# Side-chain substitutions in a minibinder against N(6)-L-threonylcarbamoyladenine synthase

The target is N(6)-L-threonylcarbamoyladenine synthase from Hyphomicrobiales.

Target sequence: MAVLVLDTAARFCSVCLFDETAGEVVSAIEDEIGRGHAERLMDTIEAVMAKAGTSFDALSGIAVTIGPGSFTGIRVGVAAARGFALARDLPVTGVTTLETIAMQALSGTMPDGPLAVLIGGGRGQIFLQHFAPDGTVLDAPGAVPEQGAGRHVRNDCALLAGDAAERAGLDLPRAVDRPVGTIEAVARAAQRYAHPPSPLYLRGADAKPQQGSVLPRRMAGEAVS

Starting binder sequence: MFKILKKLLLLFMEFFEVFGDFEEHLEEGAKYFAKTFKEEEKGTKGAEKVVKEFEKELEKAKK

Modelled complex:
């Protein structure tokens, strides 16, 4: 029994089958397509299923990236994931792009302090979230201005990740120069960081410095502001 | 082979490009997807009917 894992949040169309019991990817395809997610997604799913020699009847669940990222890409992936789940009465889980990058960055690495994940958000914004060295979420994801983005990174941060990490202007190690983790990282992050399968849209409001609290996440089925 | 379902996904892309923030219709989109998938899996003409119904709703929403 395997989880079907979908990512269409950025310029990639990526799909894998993940065996939850073995903790392993059974089959995977990752394509850097730029655009055309709706056209490519079903072909990629069919190819992944064929490569594994399995069918939709053997699935135990669905996981999908929910953003932040490409509005159109996220919506297509989430609609497909929810549609498959509805058709087959399967559990469906969302995972953020930021969490997938954190999962990848911390695989085989234990930094001496928090990880900051930064991905480009367009319109002069960077999406930012902090994680402990063990992967524990330290704050809510937020959008910050690209100008001065480094001021929003925690003073005790030891590692940067994501495709906007360089734009923080900080003299720290960098990892995972991507807008979303590999499909394996997506699969593993979805096992840990489970969210409702609803697109995550971050507003242009500044993320506040850590003050001993974390911004609350929205409940399942609510729009993200 | 999921030709009709692929067409539905392409129509979702068109719809999302027009309306940008179509979160309140995501659940309905998932229902069209599920219905199309089930019909196409059975090999019936029902999948084409479901997609044509979605196309009609898309045209209404453009107004």
């Amino acid at each position: 029994m395997a989880v079907l894992v979908l990512d269409t949040a950025a310029r990639f169309c990526s799909v894998c089958l993940f065996d939850e019991t073995a903790g392993e990817v059974v089959s995977a395809i990752e394509d850097e397509i730029g655009r055309g997610h709706a056209e490519r997604l079903m072909d990629t799913i069919e190819a992944v299923m064929a490569k594994a020699g399995t069918s939709f009847d053997a699935l135990s669940g669905i996981a999908v990236t929910i953003g932040p990222g490409s509005f159109t890409g996220i919506r297509v992936g989430v609609a497909a994931a929810r549609g498959f789940a509805l058709a087959r009465d399967l559990p469906v889980t969302g995972v953020t792009t930021l969490e997938t990058i954190a999962m990848q960055a911390l695989s085989g690495t234990m930094p001496d302090g928090p990880l900051a994940v930064l991905i480009g958000g367009g319109r002069g914004q960077i999406f930012l979230q902090h994680f402990a060295p063990d992967g524990t979420v330290l704050d809510a994801p937020g959008a910050v201005p690209e100008q001065g983005a480094g001021r929003h990174v925690r003073n005790d941060c030891a590692l940067l990740a994501g495709d906007a990490a360089e734009r923080a202007g900080l003299d720290l190690p960098r990892a995972v120069d991507r807008p979303v983790g590999t499909i394996e990282a997506v699969a593993r992050a979805a096992q840990r960081y489970a969210h409702p399968p609803s697109p995550l849209y971050l507003r242009g409001a500044d993320a506040k410095p850590q003050q001993g609290s974390v911004l609350p996440r929205r409940m399942a089925g609510e729009a993200v502001s | 082979m999921f030709k009709i379902l692929k067409k539905l996904l392409l129509l979702f892309m068109e719809f999302f490009e027009v309306f940008g923030d179509f979160e309140e219709h995501l659940e309905e989109g998932a229902k069209y997807f599920a219905k199309t998938f089930k019909e196409e899996e059975k090999g019936t003409k029902g999948a084409e009917k479901v997609v044509k119904e979605f196309e009609k709703e898309l045209e209404k929403a453009k107004k």

All structures and binding effects described here are computed, not measured.

## Mutant 1: p.Phe33Trp+p.Phe37Gly

Under p.Phe33Trp+p.Phe37Gly, predicted binding is far worse, so the starting sequence remains the working design. In binder helix 2, Phe37 lies against target Phe56, Phe84, Ala87 and Arg88, whereas glycine only grazes Ala87. The larger Trp33 trades target Ala80 for Leu86, and the binder shifts. Lost hydrophobic packing and crowding may both contribute.

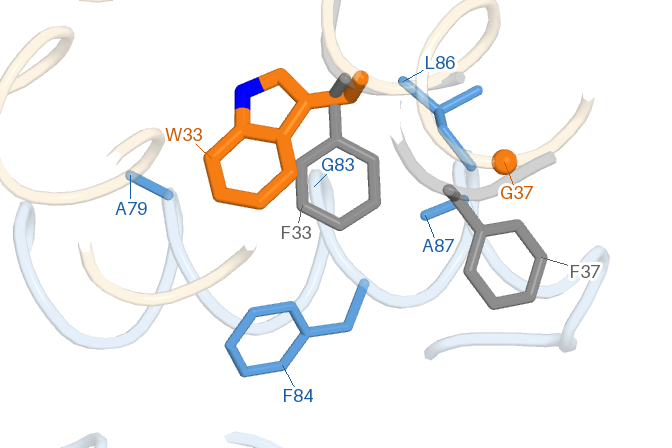
p.Phe33Trp+p.Phe37Gly, with the old binder overlaid on the new pose, old side chains in gray, new in orange, and target Ala79, Gly83, Phe84, Leu86 and Ala87 in blue. In every panel, a dashed line is a polar contact in that particular model; the text follows the consensus of the predictions, so the two can differ.

## Mutant 2: p.Leu5Phe+p.Leu10Ala+p.Ala30Phe

For p.Leu5Phe+p.Leu10Ala+p.Ala30Phe, the computed binding verdict is strongly unfavorable. In the working design, Leu5 meets target Met42, Leu10 meets target Ala38 and Glu39, and Ala30 meets target Arg82. The mutant cannot be placed reliably, so crowding by the new rings is only a conjecture.

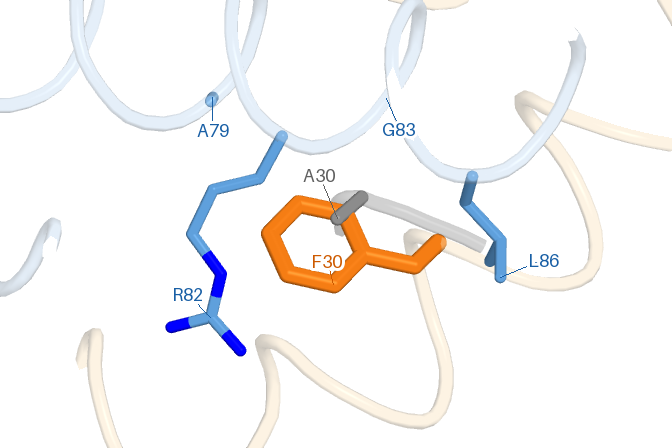
p.Ala30Phe beside target Ala79, Arg82, Gly83 and Leu86.

## Mutant 3: p.Phe2Glu+p.Glu23Arg+p.Phe37Gly

With p.Phe2Glu+p.Glu23Arg+p.Phe37Gly, the binder is expected to bind much less avidly. Originally, binder Phe2 and Phe37 both contact target Phe56, while binder Glu23 rests on target Tyr201. No dependable pose emerges for the mutant. Losing both rings plausibly costs hydrophobic packing, though the charge reversal may also matter.

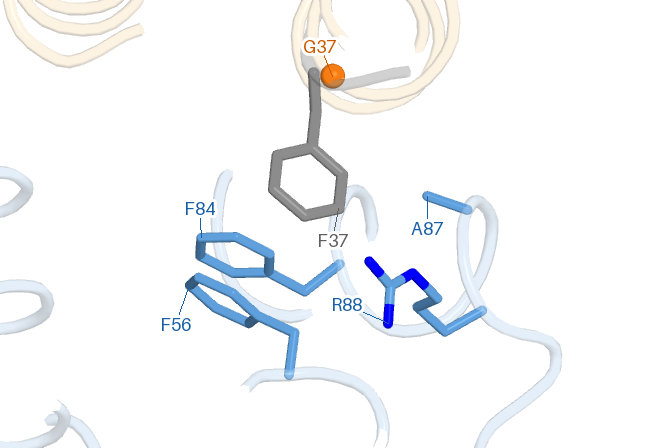
p.Phe37Gly overlaid on the earlier pose, with target Phe56, Phe84, Ala87 and Arg88.

## Mutant 4: p.Glu41Asp

The p.Glu41Asp mutant's predicted affinity rises above that of the working design, which it replaces. Shortening this helix 2 side chain reduces a salt bridge with target Arg88 to a glancing contact, which does not explain the gain. The benefit may be indirect, since binder Met13, Phe16 and Asp21 now reach target Ala38, Ala79 and Arg75, respectively.

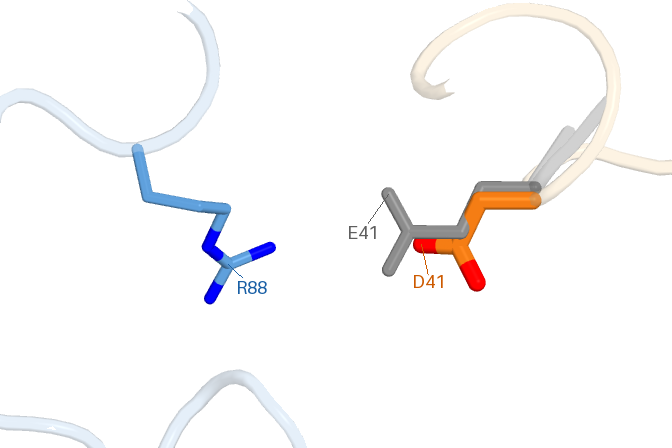
p.Glu41Asp beside target Arg88.

## Mutant 5: p.Phe12Tyr+p.Leu26Ile

The modelled effect of p.Phe12Tyr+p.Leu26Ile is to lower affinity. Binder position 12, in helix 1, still touches target Ala79, and position 26, in helix 2, still touches target Arg82 and Pro199. These unchanged contacts offer no explanation, although an added hydroxyl or a relocated branch could fit less well.

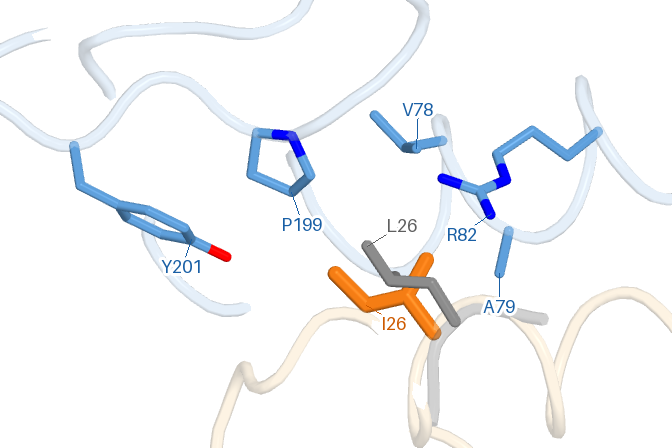
p.Leu26Ile among target Val78, Ala79, Arg82, Pro199 and Tyr201.

## Mutant 6: p.Phe12Ile+p.Phe19Val

Under p.Phe12Ile+p.Phe19Val, predicted binding is better, and both substitutions are carried forward. Binder position 12 gives up target Ala79, and loop position 19 has no lasting contact before or after. Binder Met13 moves from target Ala38 to Arg75 and Val76, while binder Phe22 replaces Phe16 against target Arg75. Smaller side chains may let their neighbors settle differently, but neither substitution can be credited alone.

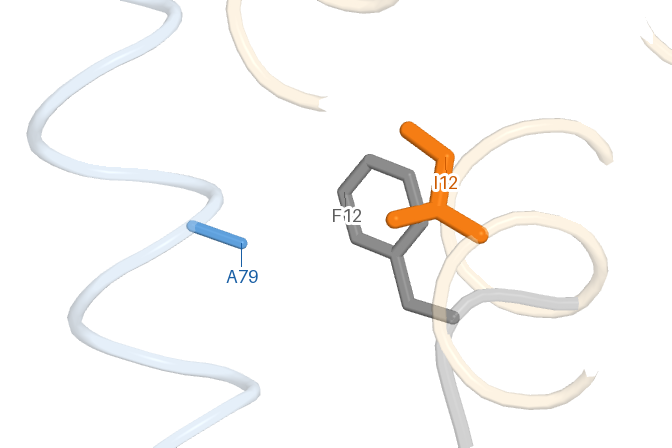
p.Phe12Ile beside target Ala79.

## Mutant 7: p.Met1Lys

For p.Met1Lys, the computed binding verdict is neutral, and the working design stands. At the binder's amino terminus, a faint contact with target Glu46 becomes a backbone hydrogen bond. Such a bond at a chain end probably competes with water and adds little.

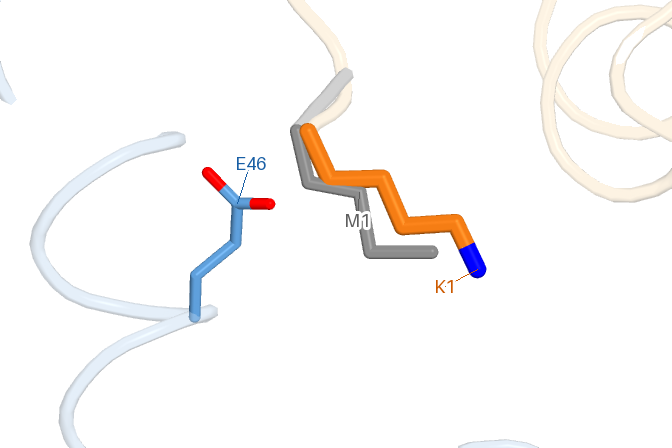
p.Met1Lys beside target Glu46.

## Mutant 8: p.Leu5Arg+p.Phe33Tyr

With p.Leu5Arg+p.Phe33Tyr, the binder is expected to bind far less avidly. Arg5 retains the contact with target Met42, and Tyr33 those with target Ala80, Gly83 and Phe84, but both bring polar groups to nonpolar partners, which may be costly. The working design's salt bridge from Asp41 to target Arg88, present since mutant 6, also disappears.

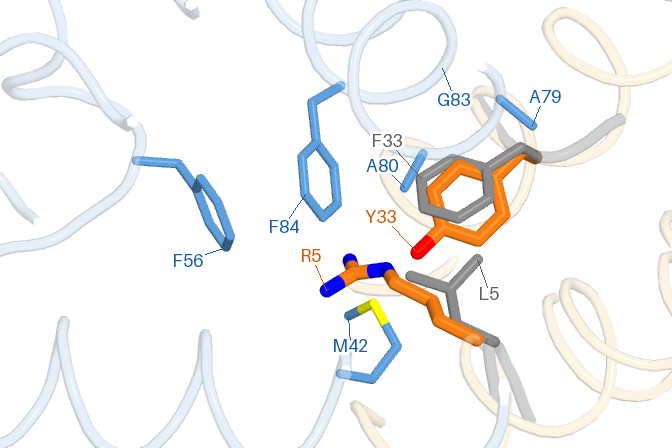
p.Leu5Arg+p.Phe33Tyr with target Met42, Phe56, Ala79, Ala80, Gly83 and Phe84.

## Mutant 9: p.Phe33Tyr

The p.Phe33Tyr mutant's predicted affinity sinks far below the working design's. The ring keeps its target partners, Ala80, Gly83 and Phe84, suggesting that the added hydroxyl is crowded or loses water without gaining a hydrogen bond. This substitution alone could account for mutant 8, leaving the effect of binder Arg5 unresolved.

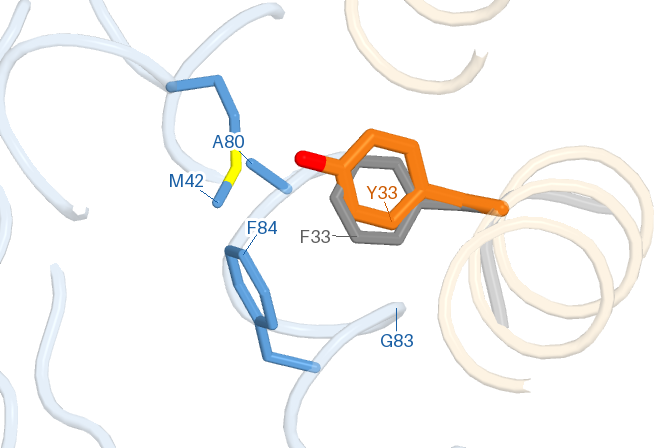
p.Phe33Tyr among target Met42, Ala80, Gly83 and Phe84.

## Mutant 10: p.Lys31Leu+p.Phe37Trp

The modelled effect of p.Lys31Leu+p.Phe37Trp is to reduce affinity. Both helix 2 positions keep their target partners: Leu86 for position 31, and Phe56, Phe84, Ala87 and Arg88 for position 37. Nearby, binder Phe33 loses target Ala80 and binder Lys38 loses target Ala87. The bulky indole may displace its neighbors, though its effect is not isolated.

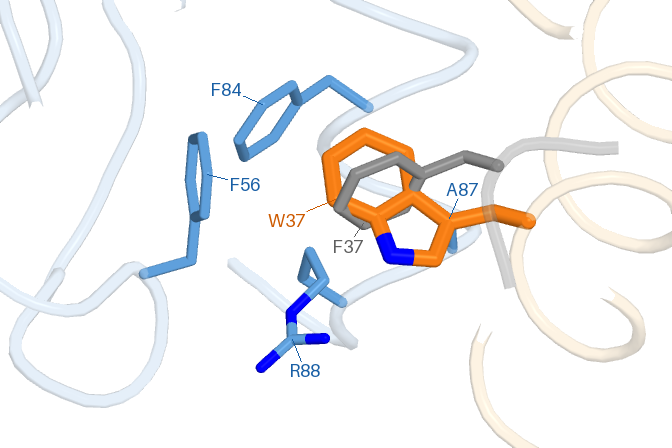
p.Phe37Trp among target Phe56, Phe84, Ala87 and Arg88.

## Mutant 11: p.Glu17Arg

Under p.Glu17Arg, predicted binding is essentially unaffected, and the substitution is not kept. Glu17, in binder helix 1, only brushes target Thr72, and arginine finds no stable partner. Tolerance of a charge reversal suggests a peripheral position.

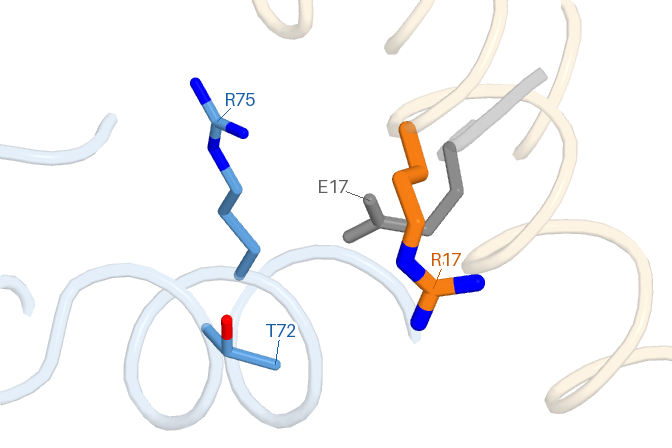
p.Glu17Arg near target Thr72 and Arg75.

## Mutant 12: p.Glu23Ala

For p.Glu23Ala, the computed binding verdict is neutral, so glutamate stays. This helix 2 residue skims target Ser198, Pro199, Tyr201 and Gln211, while alanine makes no persistent contact. Those light touches apparently contribute little.

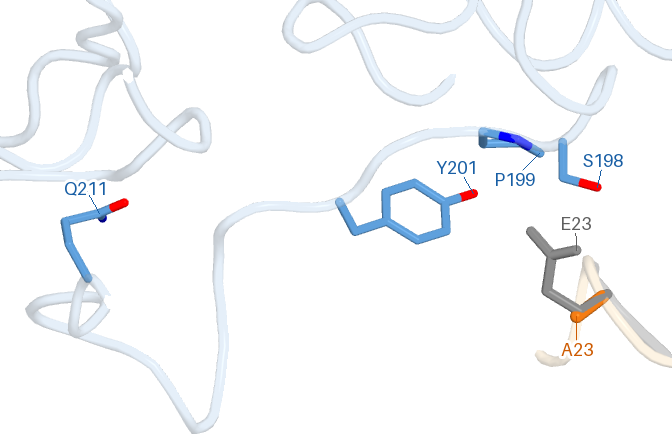
p.Glu23Ala near target Ser198, Pro199, Tyr201 and Gln211.

## Mutant 13: p.Leu9Met+p.Phe22Tyr

With p.Leu9Met+p.Phe22Tyr, the binder is expected to bind less avidly. Position 9, in helix 1, moves from target Ala38 to Ala79 and Ala80, while binder Leu26 loses target Ala79. In the binder's loop, Tyr22 keeps target Arg75 and Pro199 and adds a hydrogen bond to the Arg75 backbone. Disturbed packing may outweigh that new bond.

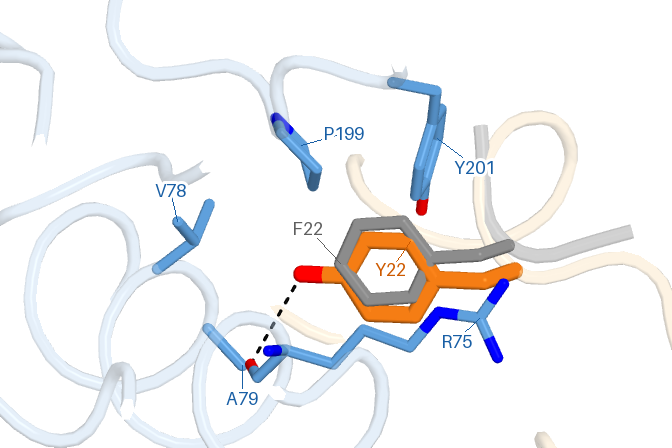
p.Phe22Tyr among target Arg75, Val78, Ala79, Pro199 and Tyr201.

## Mutant 14: p.Phe2Leu+p.Asp41Met

The p.Phe2Leu+p.Asp41Met mutant's predicted affinity stays about level with that of the working design, which is retained. Leu2 preserves contacts with target Glu46 and Phe56 but loses Met42, which binder Phe33 picks up. Met41 forfeits the salt bridge to target Arg88. Neither the ring nor the bridge seems essential, although opposing effects could cancel.

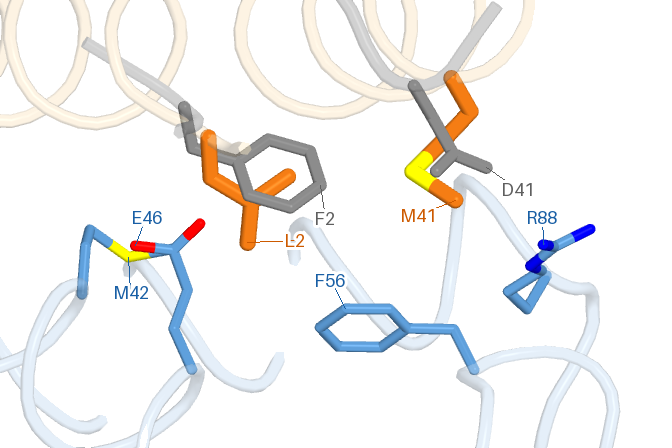
p.Phe2Leu+p.Asp41Met with target Met42, Glu46, Phe56 and Arg88.

## Mutant 15: p.Phe37Met

The modelled effect of p.Phe37Met is to leave affinity about unchanged, and phenylalanine stays. Methionine loses target Arg88 but still reaches Phe56, Phe84 and Ala87. A long, flexible, nonpolar side chain can apparently stand in for the ring.

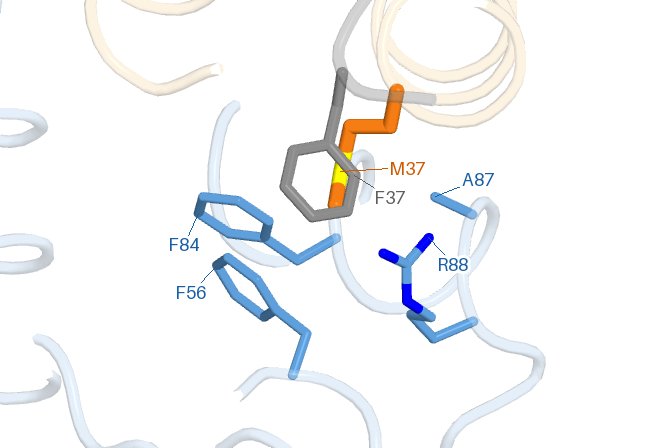
p.Phe37Met among target Phe56, Phe84, Ala87 and Arg88.

## Mutant 16: p.Lys6Met+p.Phe37Leu

Under p.Lys6Met+p.Phe37Leu, predicted binding is much worse. Met6, in helix 1, still lies against target Glu39 and Met42 but cannot form lysine's salt bridge to Asp43. Leu37 keeps target Phe84 and Ala87 but loses Arg88 and, unlike methionine, Phe56. The missing charge, the shorter reach or both could be responsible.

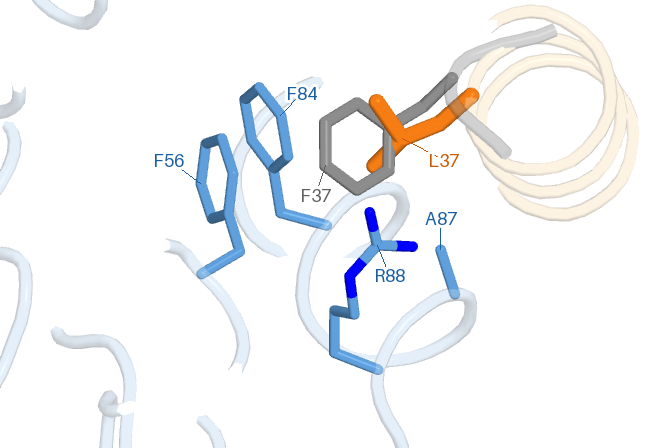
p.Phe37Leu among target Phe56, Phe84, Ala87 and Arg88.

## Mutant 17: p.Leu10Lys+p.Met13Arg+p.Asp21Pro

For p.Leu10Lys+p.Met13Arg+p.Asp21Pro, the computed binding verdict is favorable, and all three substitutions are kept. In helix 1, Lys10 loses target Ala38 but stays against Glu39. Arg13 gives up target Arg75, keeps Val76, adds Ala38 and Thr72, and forms a salt bridge with Glu39. In the binder's loop, Pro21 rests on target Phe71, whereas aspartate only grazed Gln211.

The pose also shifts, bringing binder Lys6 into a salt bridge with target Glu46 and binder Leu9 onto target Leu41 and Val76. Positive charge plausibly suits this acidic target helix, and proline offers a nonpolar face to an aromatic ring, but the contributions cannot be separated.

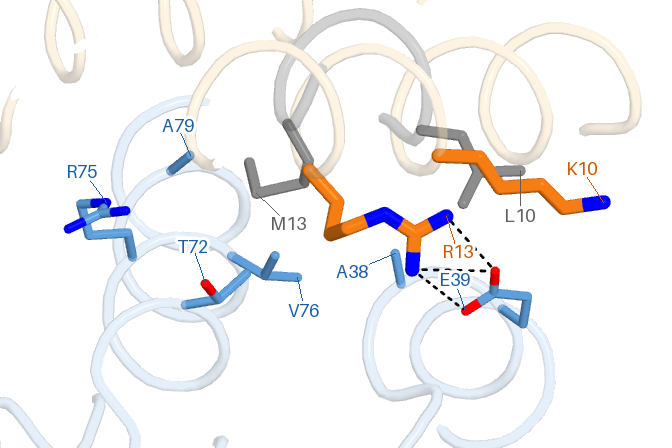
p.Leu10Lys+p.Met13Arg with target Ala38, Glu39, Thr72, Arg75, Val76 and Ala79.

## The resulting design

The best design overall is mutant 17, which carries p.Leu10Lys+p.Phe12Ile+p.Met13Arg+p.Phe19Val+p.Asp21Pro+p.Glu41Asp relative to the start. Its predicted binding is far better than the starting design's, and its interface is modelled with confidence.

Final binder sequence: MFKILKKLLKLIREFFEVVGPFEEHLEEGAKYFAKTFKEEDKGTKGAEKVVKEFEKELEKAKK

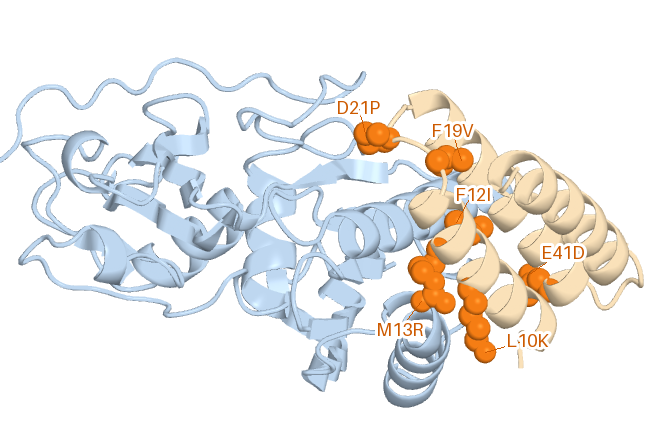
The whole final complex, with the target in pale blue, the binder in pale orange and side chains that differ from the start as orange spheres.

## What this target wants from a binder

The predictions favor well-fitted nonpolar side chains on binder helix 2. Position 33 is best served by phenylalanine against target Met42, Ala80, Gly83 and Phe84. Position 37 accepts phenylalanine or methionine, both of which span target Phe56, Phe84 and Ala87. Binder Leu26, Ala30 and Ala34 complete this face, although none is tested alone.

Along helix 1 and the amino terminus, the predictions favor hydrophobic packing bordered by positive charge. Binder Phe2, Leu5 and Leu9 cover the area around target Met42, while binder Lys6, Lys10 and Arg13 face the acidic stretch of target Glu39, Asp43 and Glu46. Smaller nonpolar residues at binder positions 12 and 19, and proline at 21, are favored in the combinations tried. Aspartate is preferred to glutamate at 41, while positions 1, 17 and 23 tolerate the substitutions made there.

The clearest thing to avoid is tyrosine at binder position 33. With less certainty, because the substitutions come in groups, the predictions also disfavor tryptophan at 33, glycine, leucine or tryptophan at 37, a bulky ring at 30, and loss of the positive charge at 6.